Student: A loop tyrosine stands out in this site. What surrounds it? The target is a Patescibacteria group protein with an SNase domain and an OB-fold of the nucleic acid-binding type, and the binder is an antibody Fv.

Target sequence: MPKTKITEVIDGDTIKGPRKTFIRLAGVDAPEMGTKGGAAAKNELKDMVLGKTVSYTEDAISYGRIVGEVKLGSKSVNREMKKFVKKI

Starting design: VH: EVQLVESGGGLVQPGGSLRLSCAASGFTFSDYAMHWVRQAPGKGLEWVASIAPKSGTTSYADSVKGRFTISADTSKNTAYLQMNSLRAEDTAVYYCARARELYIESLSIPGWFAYWGQGTLVTVSS VL: DIQMTQSPSSLSASVGDRVTITCRASQSSRSPVAWYQQKPGKAPKLLIYSNTTLLSGVPSRFSGSRSGTDFTLTISSLQPEDFATYYCQQGDDLLNLWTFGQGTKVEIK

The two are predicted to dock like this:
């Protein structure tokens, strides 16, 4: 399973690693940037993964991004973000 | 609230020209790709053209290459479709649509059309 | 060029039925699909994108899946408001091209 360090969080469902590696969290429908919920989702994802090394699957490729499942150790980032988005 | 409003449709003769407009509001216009999709009467959906306003990158369906030009004016939050050399088979309702995903410069134009206007009818008939 | 072959072209079903609509891509690709609902005289509405992701506000009876080049939209318990035409859509990342299936009309018996 490939791994990457997270250098930037783009929004509540998209993260970036080195060498322009972009990963879109499969199954997460975060609120859009420019809304209160969008900022909250981005910040939650940032708190969870920024500066850390994650493992990910490559379920699909869409417009230059990997779409997949992201894990931090045994923790599913996708599952945690789905739960967070439902609450906000 | 994201809103897209098409205008500029009408009746035109074969070989004629028409310019469609898509006025956008409720989001940062340059951050998202804009698309034109058409639907001939009683038929399915057909993608026509796309633009990423931030980079100026465009793409066209083969059926319209060389005849149609998509453009955007970020100061007016408006995308345009200039249609030249119109044919009877161009008769359709034309929708503008906005991508779901934020446009990231240097990547491909995103799809997944989350927002649509109500459409504008173009009729090409003699 | 990607071609999307959608089946069936139409179907009739009763309220409560499980309905399955399939799109098959003509080329093997990793590109995910989106699913749209369109009612007469209205613009399409996005239901599902990235194969399986429900757009906020879409009822949980809608689901999407993929097996190889076959993509499926399922309505687990058909409701009267689900009478509509459904379209799949796939993109080509390299060419910035988008292709719709020809549509599936769902009629309530």
């Amino acid at each position: 399973m490939p791994k990457t360090k997270i250098t930037e969080v783009i929004d509540g469902d998209t993260i970036k690693g080195p060498r322009k590696t972009f990963i879109r969290l499969a199954g997460v429908d975060a609120p859009e940037m420019g809304t209160k919920g969008g900022a909250a989702a981005k910040n939650e994802l940032k708190d969870m993964v920024l500066g850390k090394t994650v493992s990910y699957t490559e379920d699909a490729i869409s417009y230059g991004r990997i779409v997949g499942e992201v894990k931090l150790g045994s923790k599913s980032v996708n599952r945690e973000m789905k739960k967070f988005v439902k609450k906000i | 609230e994201v809103q897209l409003v098409e205008s500029g449709g009408g009746l035109v003769q074969p070989g004629g020209s028409l310019r469609l407009s898509c006025a956008a509001s409720g989001f940062t216009f340059s951050d998202y790709a804009m698309h034109w999709v058409r639907q001939a009467p009683g038929k399915g959906l057909e993608w026509v053209a796309s633009i990423a306003p931030k980079s100026g990158t465009t793409s066209y369906a083969d059926s319209v290459k060389g005849r149609f030009t998509i453009s955007a004016d970020t100061s007016k939050n408006t995308a345009y479709l200039q249609m030249n050399s119109l044919r009877a088979e161009d008769t359709a309702v034309y929708y503008c649509a906005r991508a779901r995903e934020l446009y990231i410069e240097s990547l491909s134009i995103p799809g997944w059309f989350a927002y649509w206007g109500q459409g504008t009818l173009v009729t090409v008939s003699s | 060029d990607i071609q999307m072959t959608q089946s069936p072209s139409s179907l009739s079903a009763s309220v409560g039925d499980r309905v399955t609509i399939t799109c098959r891509a003509s080329q093997s690709s990793r590109s995910p699909v989106a699913w749209y609902q369109q009612k007469p005289g209205k613009a399409p509405k996005l239901l599902i994108y990235s194969n399986t992701t429900l757009l906020s506000g879409v009822p949980s009876r809608f689901s999407g899946s993929r097996s190889g080049t076959d993509f499926t939209l399922t309505i687990s318990s058909l409701q009267p408001e689900d009478f509509a035409t459904y379209y799949c859509q796939q993109g080509d990342d390299l060419l910035n091209l988008w292709t719709f299936g020809q549509g599936t009309k769902v009629e309530i018996k």

Tutor: That is target Y63, on a loop met by both antibody chains. Elsewhere the target offers F22 for packing, acidic D13, D29 and E32, and basic R24 and R65. Binder residues carry VH or VL, all others are the target's, and numbering is sequential along each chain. Every structure and outcome here is computed, with no experiment behind it.

Student: Is the VH S108F candidate predicted to be a stronger binder than the start?

Tutor: No, it's predicted to be weaker. This CDR-H3 serine rests against Y63, and phenylalanine reaches G64 as well. However, VH L107 leaves F22 and VH E101 stops packing against R65, so the added bulk may displace neighbours in the loop.

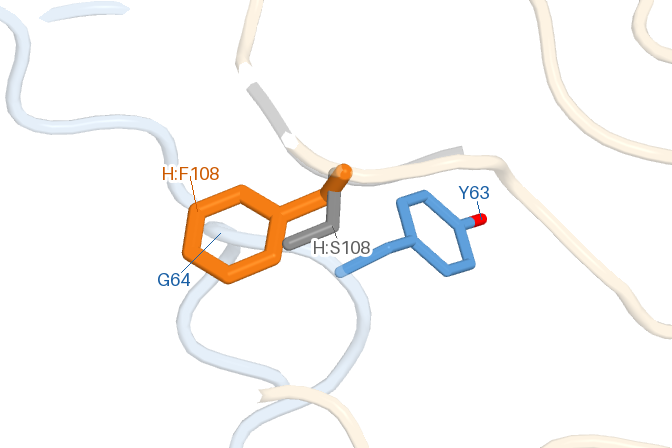
VH S108F beside target Y63 and G64, with the old side chain gray, the new one orange and target residues blue. Each close-up shows one of several predicted models, with close polar atoms joined by dashes; only those that persist from model to model count as bonds in the text.

Student: Is the computed effect of VH R98K with VL L55V on affinity positive, negative, or null?

Tutor: Negative, in the model. Lysine keeps the CDR-H3 salt bridge to E32, and valine in CDR-L2 only grazes D29, as leucine does. Elsewhere, VH E101 loses its salt bridge to R65 and VH Y115 its hydrogen bond to E32. Those losses may outweigh the new contacts, but neither replacement can be blamed alone.

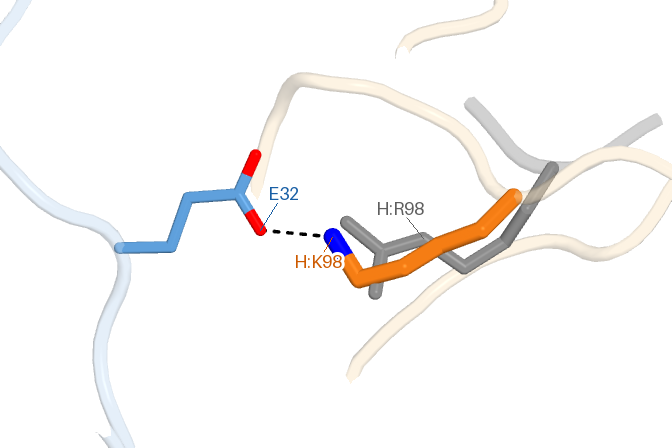
VH R98K beside target E32.

Student: Before I put VH R100N with VH L107F on the order sheet, does the pair hurt predicted binding?

Tutor: Yes, predicted binding suffers badly. In the current lead, still the starting design, VH R100 forms salt bridges with D13 and D29 and hydrogen-bonds to the A30 backbone, while VH L107 lies against F22. A short, neutral asparagine cannot make those bridges, which is a plausible cause. But the replacements come together, and the candidate cannot be placed reliably enough to read its contacts.

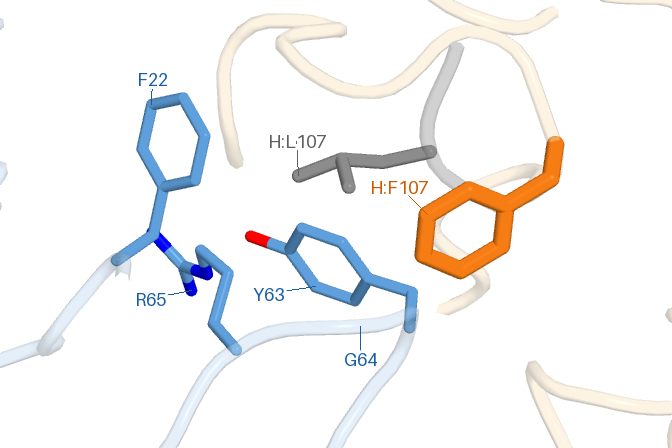
VH L107F laid onto the earlier design's pose, with target F22, Y63, G64 and R65.

Student: Would VL Y49L be expected to bind less well than the current lead?

Tutor: No, comparable binding is expected. This framework tyrosine packs and hydrogen-bonds with R24 and D29, whereas leucine just brushes R24. New contacts from VH E101 to R24 and VL S56 to D29 may compensate. The tyrosine stays.

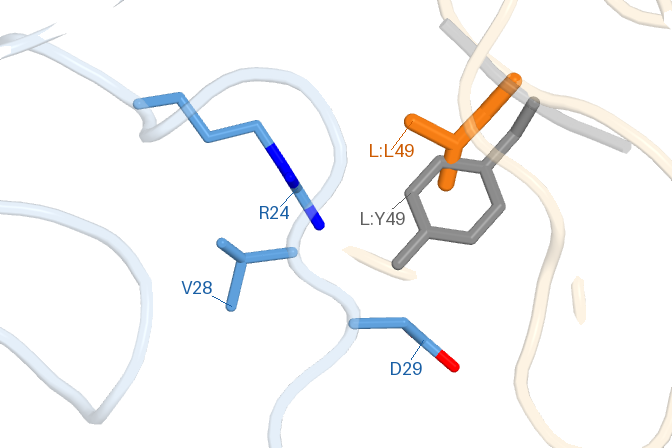
VL Y49L beside target R24, V28 and D29.

Student: Is the candidate with VH S108G and VL P32A modelled as a stronger binder?

Tutor: Yes, it's predicted to be stronger, and it becomes the current lead. Both side chains shrink: glycine hardly meets Y63, and alanine in CDR-L1 loosens the packing that proline has with A60 and S62. Meanwhile VH L102 gains a backbone hydrogen bond to R65, VH L107 reaches R65, and VL S50 meets V67. Smaller residues may let their neighbours settle closer, though this pair alone cannot assign the credit.

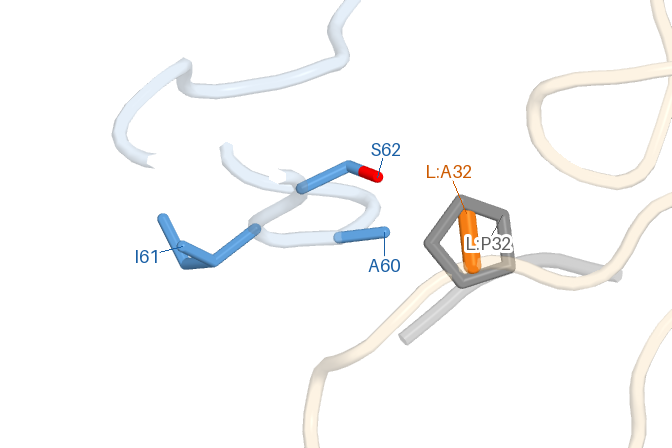
VL P32A beside target A60, I61 and S62.

Student: Is the effect of the reversal, VL A32P, positive, negative, or null?

Tutor: Negative for predicted affinity. Proline again packs against A60 and S62, and VH G108 gains a backbone hydrogen bond with Y63, but VL S50 loses V67. Since the glycine is unchanged, the alanine itself contributes, perhaps by freeing the loop from proline's rigid ring.

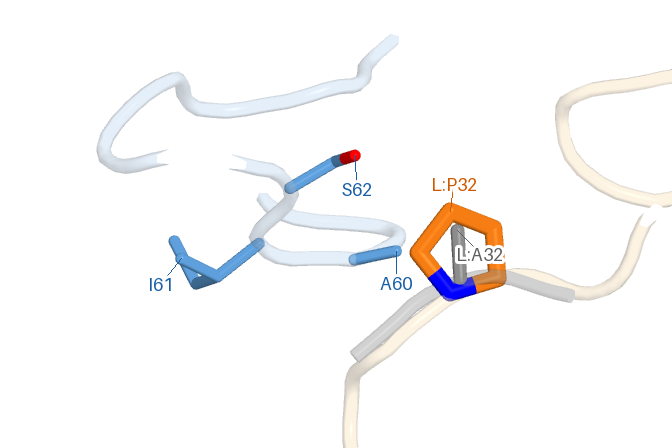
VL A32P beside target A60, I61 and S62.

Student: Before I order VH L107W, is it expected to hurt binding?

Tutor: Yes, modelled binding falls sharply. Leucine lies against F22, G64 and R65, and tryptophan adds T14 and Y63. Yet VH L102 loses its bond to R65, VH I104 leaves F22, and VH W112 leaves S62. The large ring seems to win its contacts at the expense of the rest of CDR-H3.

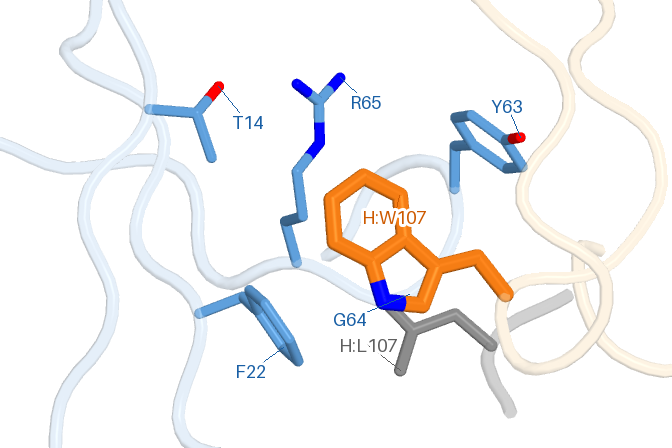
VH L107W among target T14, F22, Y63, G64 and R65.

Student: Is VL S31T predicted to bind less well than the current lead?

Tutor: No, similar binding is expected. Either side chain at this CDR-L1 position only skims I61, so the extra methyl group probably has little to do. Serine stays.

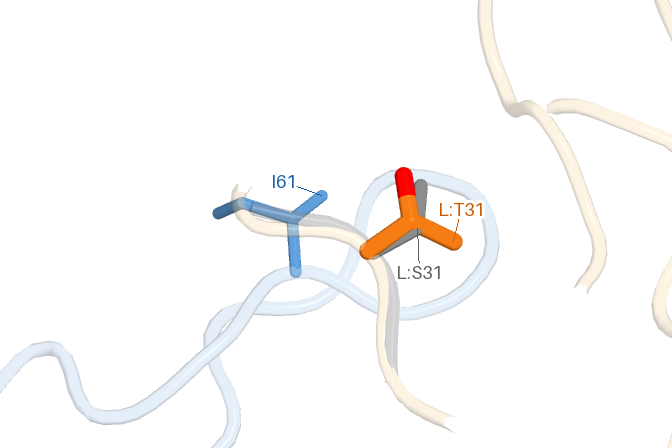
VL S31T beside target I61.

Student: Is VH I104L expected to make a stronger binder?

Tutor: No, it's predicted to bind about as well. Both isomers give F22 a hydrophobic partner in CDR-H3. VH W112 loses its contact with S62 at no evident cost, and the current lead is unchanged.

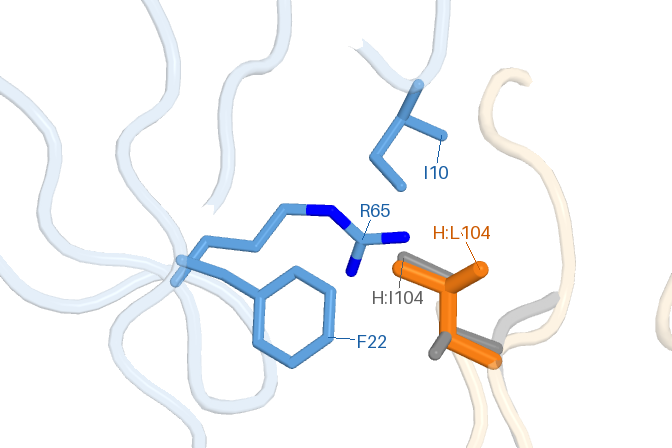
VH I104L near target I10, F22 and R65.

Student: Is the effect of VL A32L with VL L54R positive, negative, or null?

Tutor: The computed effect on affinity is negative. The new leucine presses against A60, while VL position 54 in CDR-L2 stays at the fringe of D29, with no salt bridge from arginine. Packing is lost between VL S50 and V67, VH W112 and S62, and VH Y115 and E32. Crowding at VL position 32 would fit the proline result, but the arginine could also be responsible.

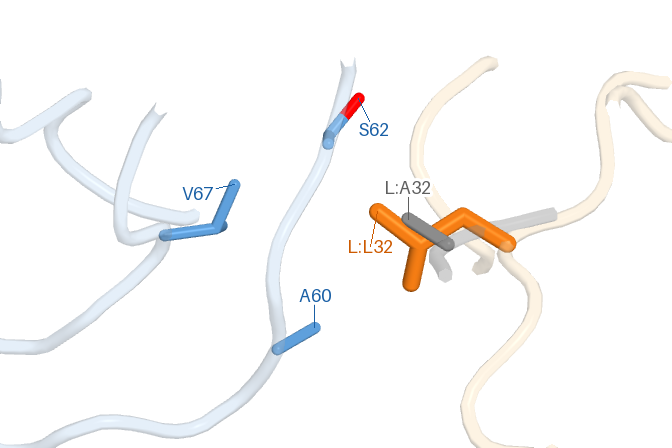
VL A32L near target A60, S62 and V67.

Student: Before VH P110F with VL W98F goes on the order sheet, does it hurt modelled binding?

Tutor: Yes, the predicted loss is large. In CDR-H3, phenylalanine packs against Y63 and R65, which proline only grazes. In CDR-L3, phenylalanine keeps tryptophan's packing with Y63 but cannot supply its hydrogen bond. The VL S50 contact with V67 and the VH L102 bond to R65 also go. Extra bulk near Y63 is a possible cause, though neither replacement is isolated.

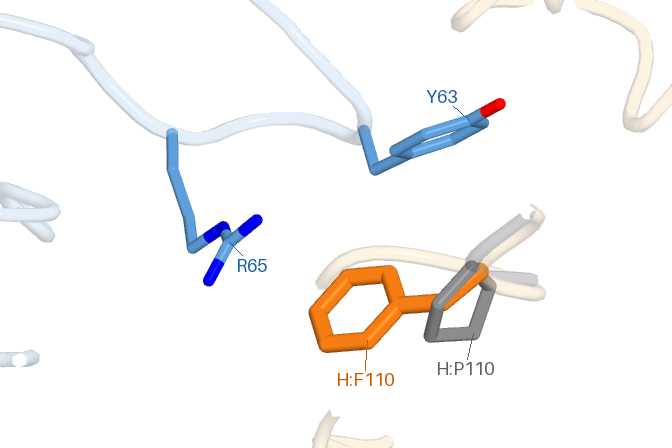
VH P110F beside target Y63 and R65.

Student: Would weaker binding be expected from VL Y49I?

Tutor: No, comparable binding is predicted. Isoleucine gives up the hydrogen bonds to R24 and D29, and VH E101 again picks up packing with R24. The tyrosine stays, but two aliphatic substitutes now suggest that its bonds are dispensable.

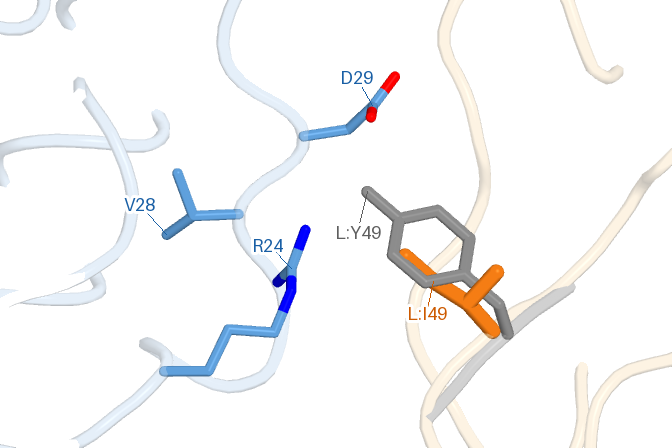
VL Y49I beside target R24, V28 and D29.

Student: Is the VH W112P candidate predicted to be a stronger binder?

Tutor: Yes, stronger by prediction, and it becomes the current lead. Tryptophan covers S62 and Y63, while proline keeps only Y63. No new contact explains the gain. Proline may relieve crowding or favor a suitable CDR-H3 shape.

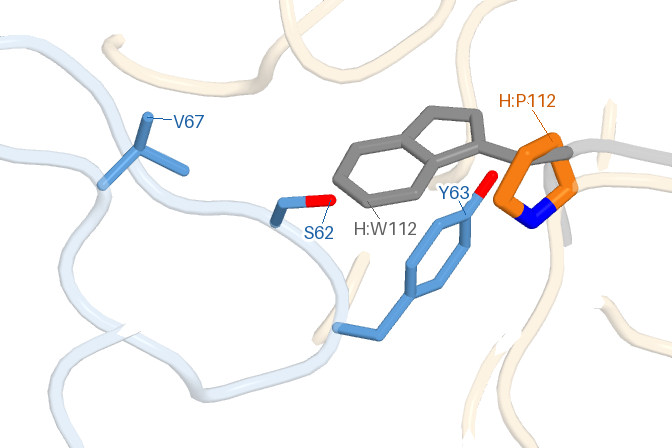
VH W112P near target S62, Y63 and V67.

Student: On this background, is the effect of VH I104L positive, negative, or null?

Tutor: Null, as modelled. Leucine keeps F22 and now reaches I10, while VL R30 loses its hydrogen bond to the E58 backbone. Either isomer appears to suit this hydrophobic patch, and isoleucine stays.

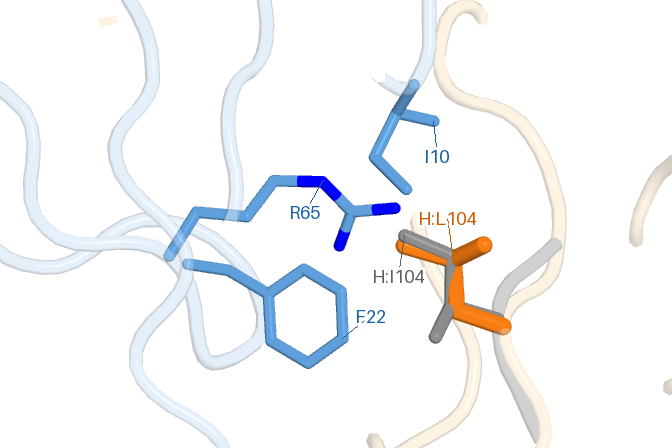
VH I104L with target I10, F22 and R65.

Student: Before I order VL W98M, is it expected to hurt binding?

Tutor: No, it's actually predicted to help, and it joins the current lead. Here tryptophan packs against Y63 without a hydrogen bond, and methionine scarcely touches it. VH P112 also loses its packing there, but VL Q89 gains a hydrogen bond to Y63. The slimmer, flexible side chain may give the tyrosine room to reach that polar partner.

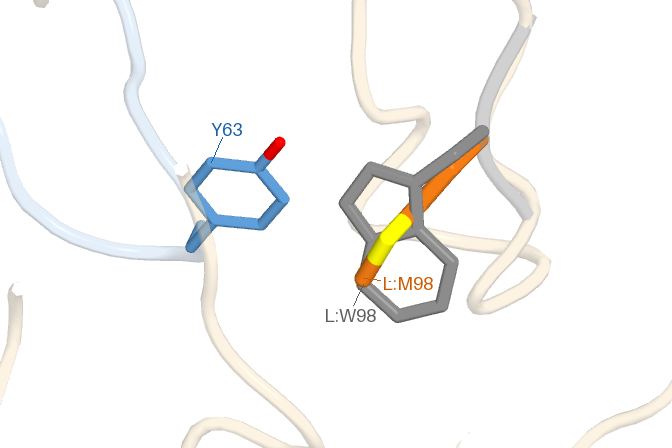
VL W98M beside target Y63.

Student: Would VH Y115K be expected to bind less well than the current lead?

Tutor: No, comparable binding is expected. This CDR-H3 tyrosine packs and hydrogen-bonds with E32, and lysine substitutes a salt bridge. At Y63, packing from VL M98 appears as the VL Q89 bond disappears. These exchanges seem to balance, and the replacement is not kept.

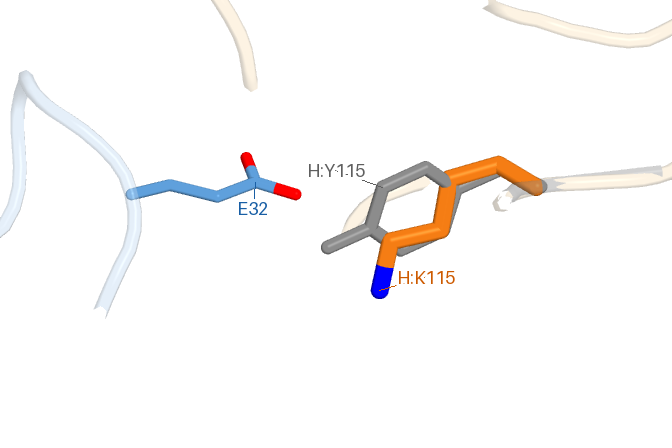
VH Y115K beside target E32.

Student: Which design comes out best overall?

Tutor: The one carrying VH S108G, VH W112P, VL P32A and VL W98M. It is predicted to bind far better than the start, with a confidently modelled interface.

Final design: VH: EVQLVESGGGLVQPGGSLRLSCAASGFTFSDYAMHWVRQAPGKGLEWVASIAPKSGTTSYADSVKGRFTISADTSKNTAYLQMNSLRAEDTAVYYCARARELYIESLGIPGPFAYWGQGTLVTVSS VL: DIQMTQSPSSLSASVGDRVTITCRASQSSRSAVAWYQQKPGKAPKLLIYSNTTLLSGVPSRFSGSRSGTDFTLTISSLQPEDFATYYCQQGDDLLNLMTFGQGTKVEIK

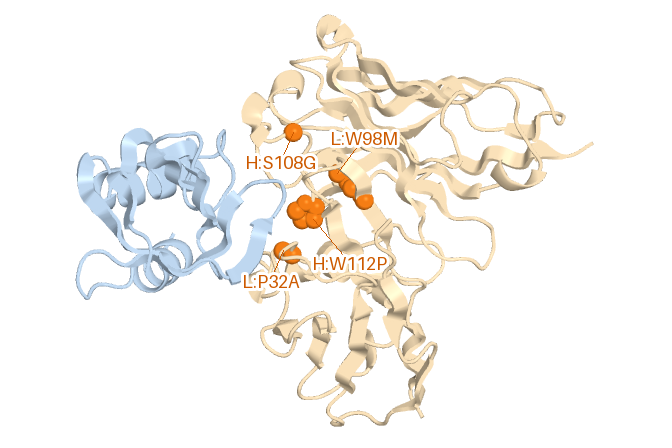
The whole final complex, with the target pale blue, the binder pale orange and side chains that differ from the start as orange spheres.

Student: So what does this target want from a binder?

Tutor: The predictions favor keeping arginines opposite the acidic residues, VH R100 at D13 and D29 and VH R98 at E32, though both are changed only in pairs. They favor medium aliphatic side chains at F22: leucine at VH 107, and isoleucine or leucine at VH 104. VH 115 can meet E32 with tyrosine or lysine, and VL 49 accepts tyrosine, leucine or isoleucine.

Around the Y63 loop, they favor less bulk: alanine at VL 32 alongside glycine at VH 108, prolines at VH 110 and 112, and methionine at VL 98, with VL Q89 hydrogen-bonding to Y63. They disfavor proline at VL 32 and added aromatic rings at VH 107, VH 108 and possibly VH 110. Those side chains touch more of the target themselves, but their neighbours lose contacts and predicted binding falls.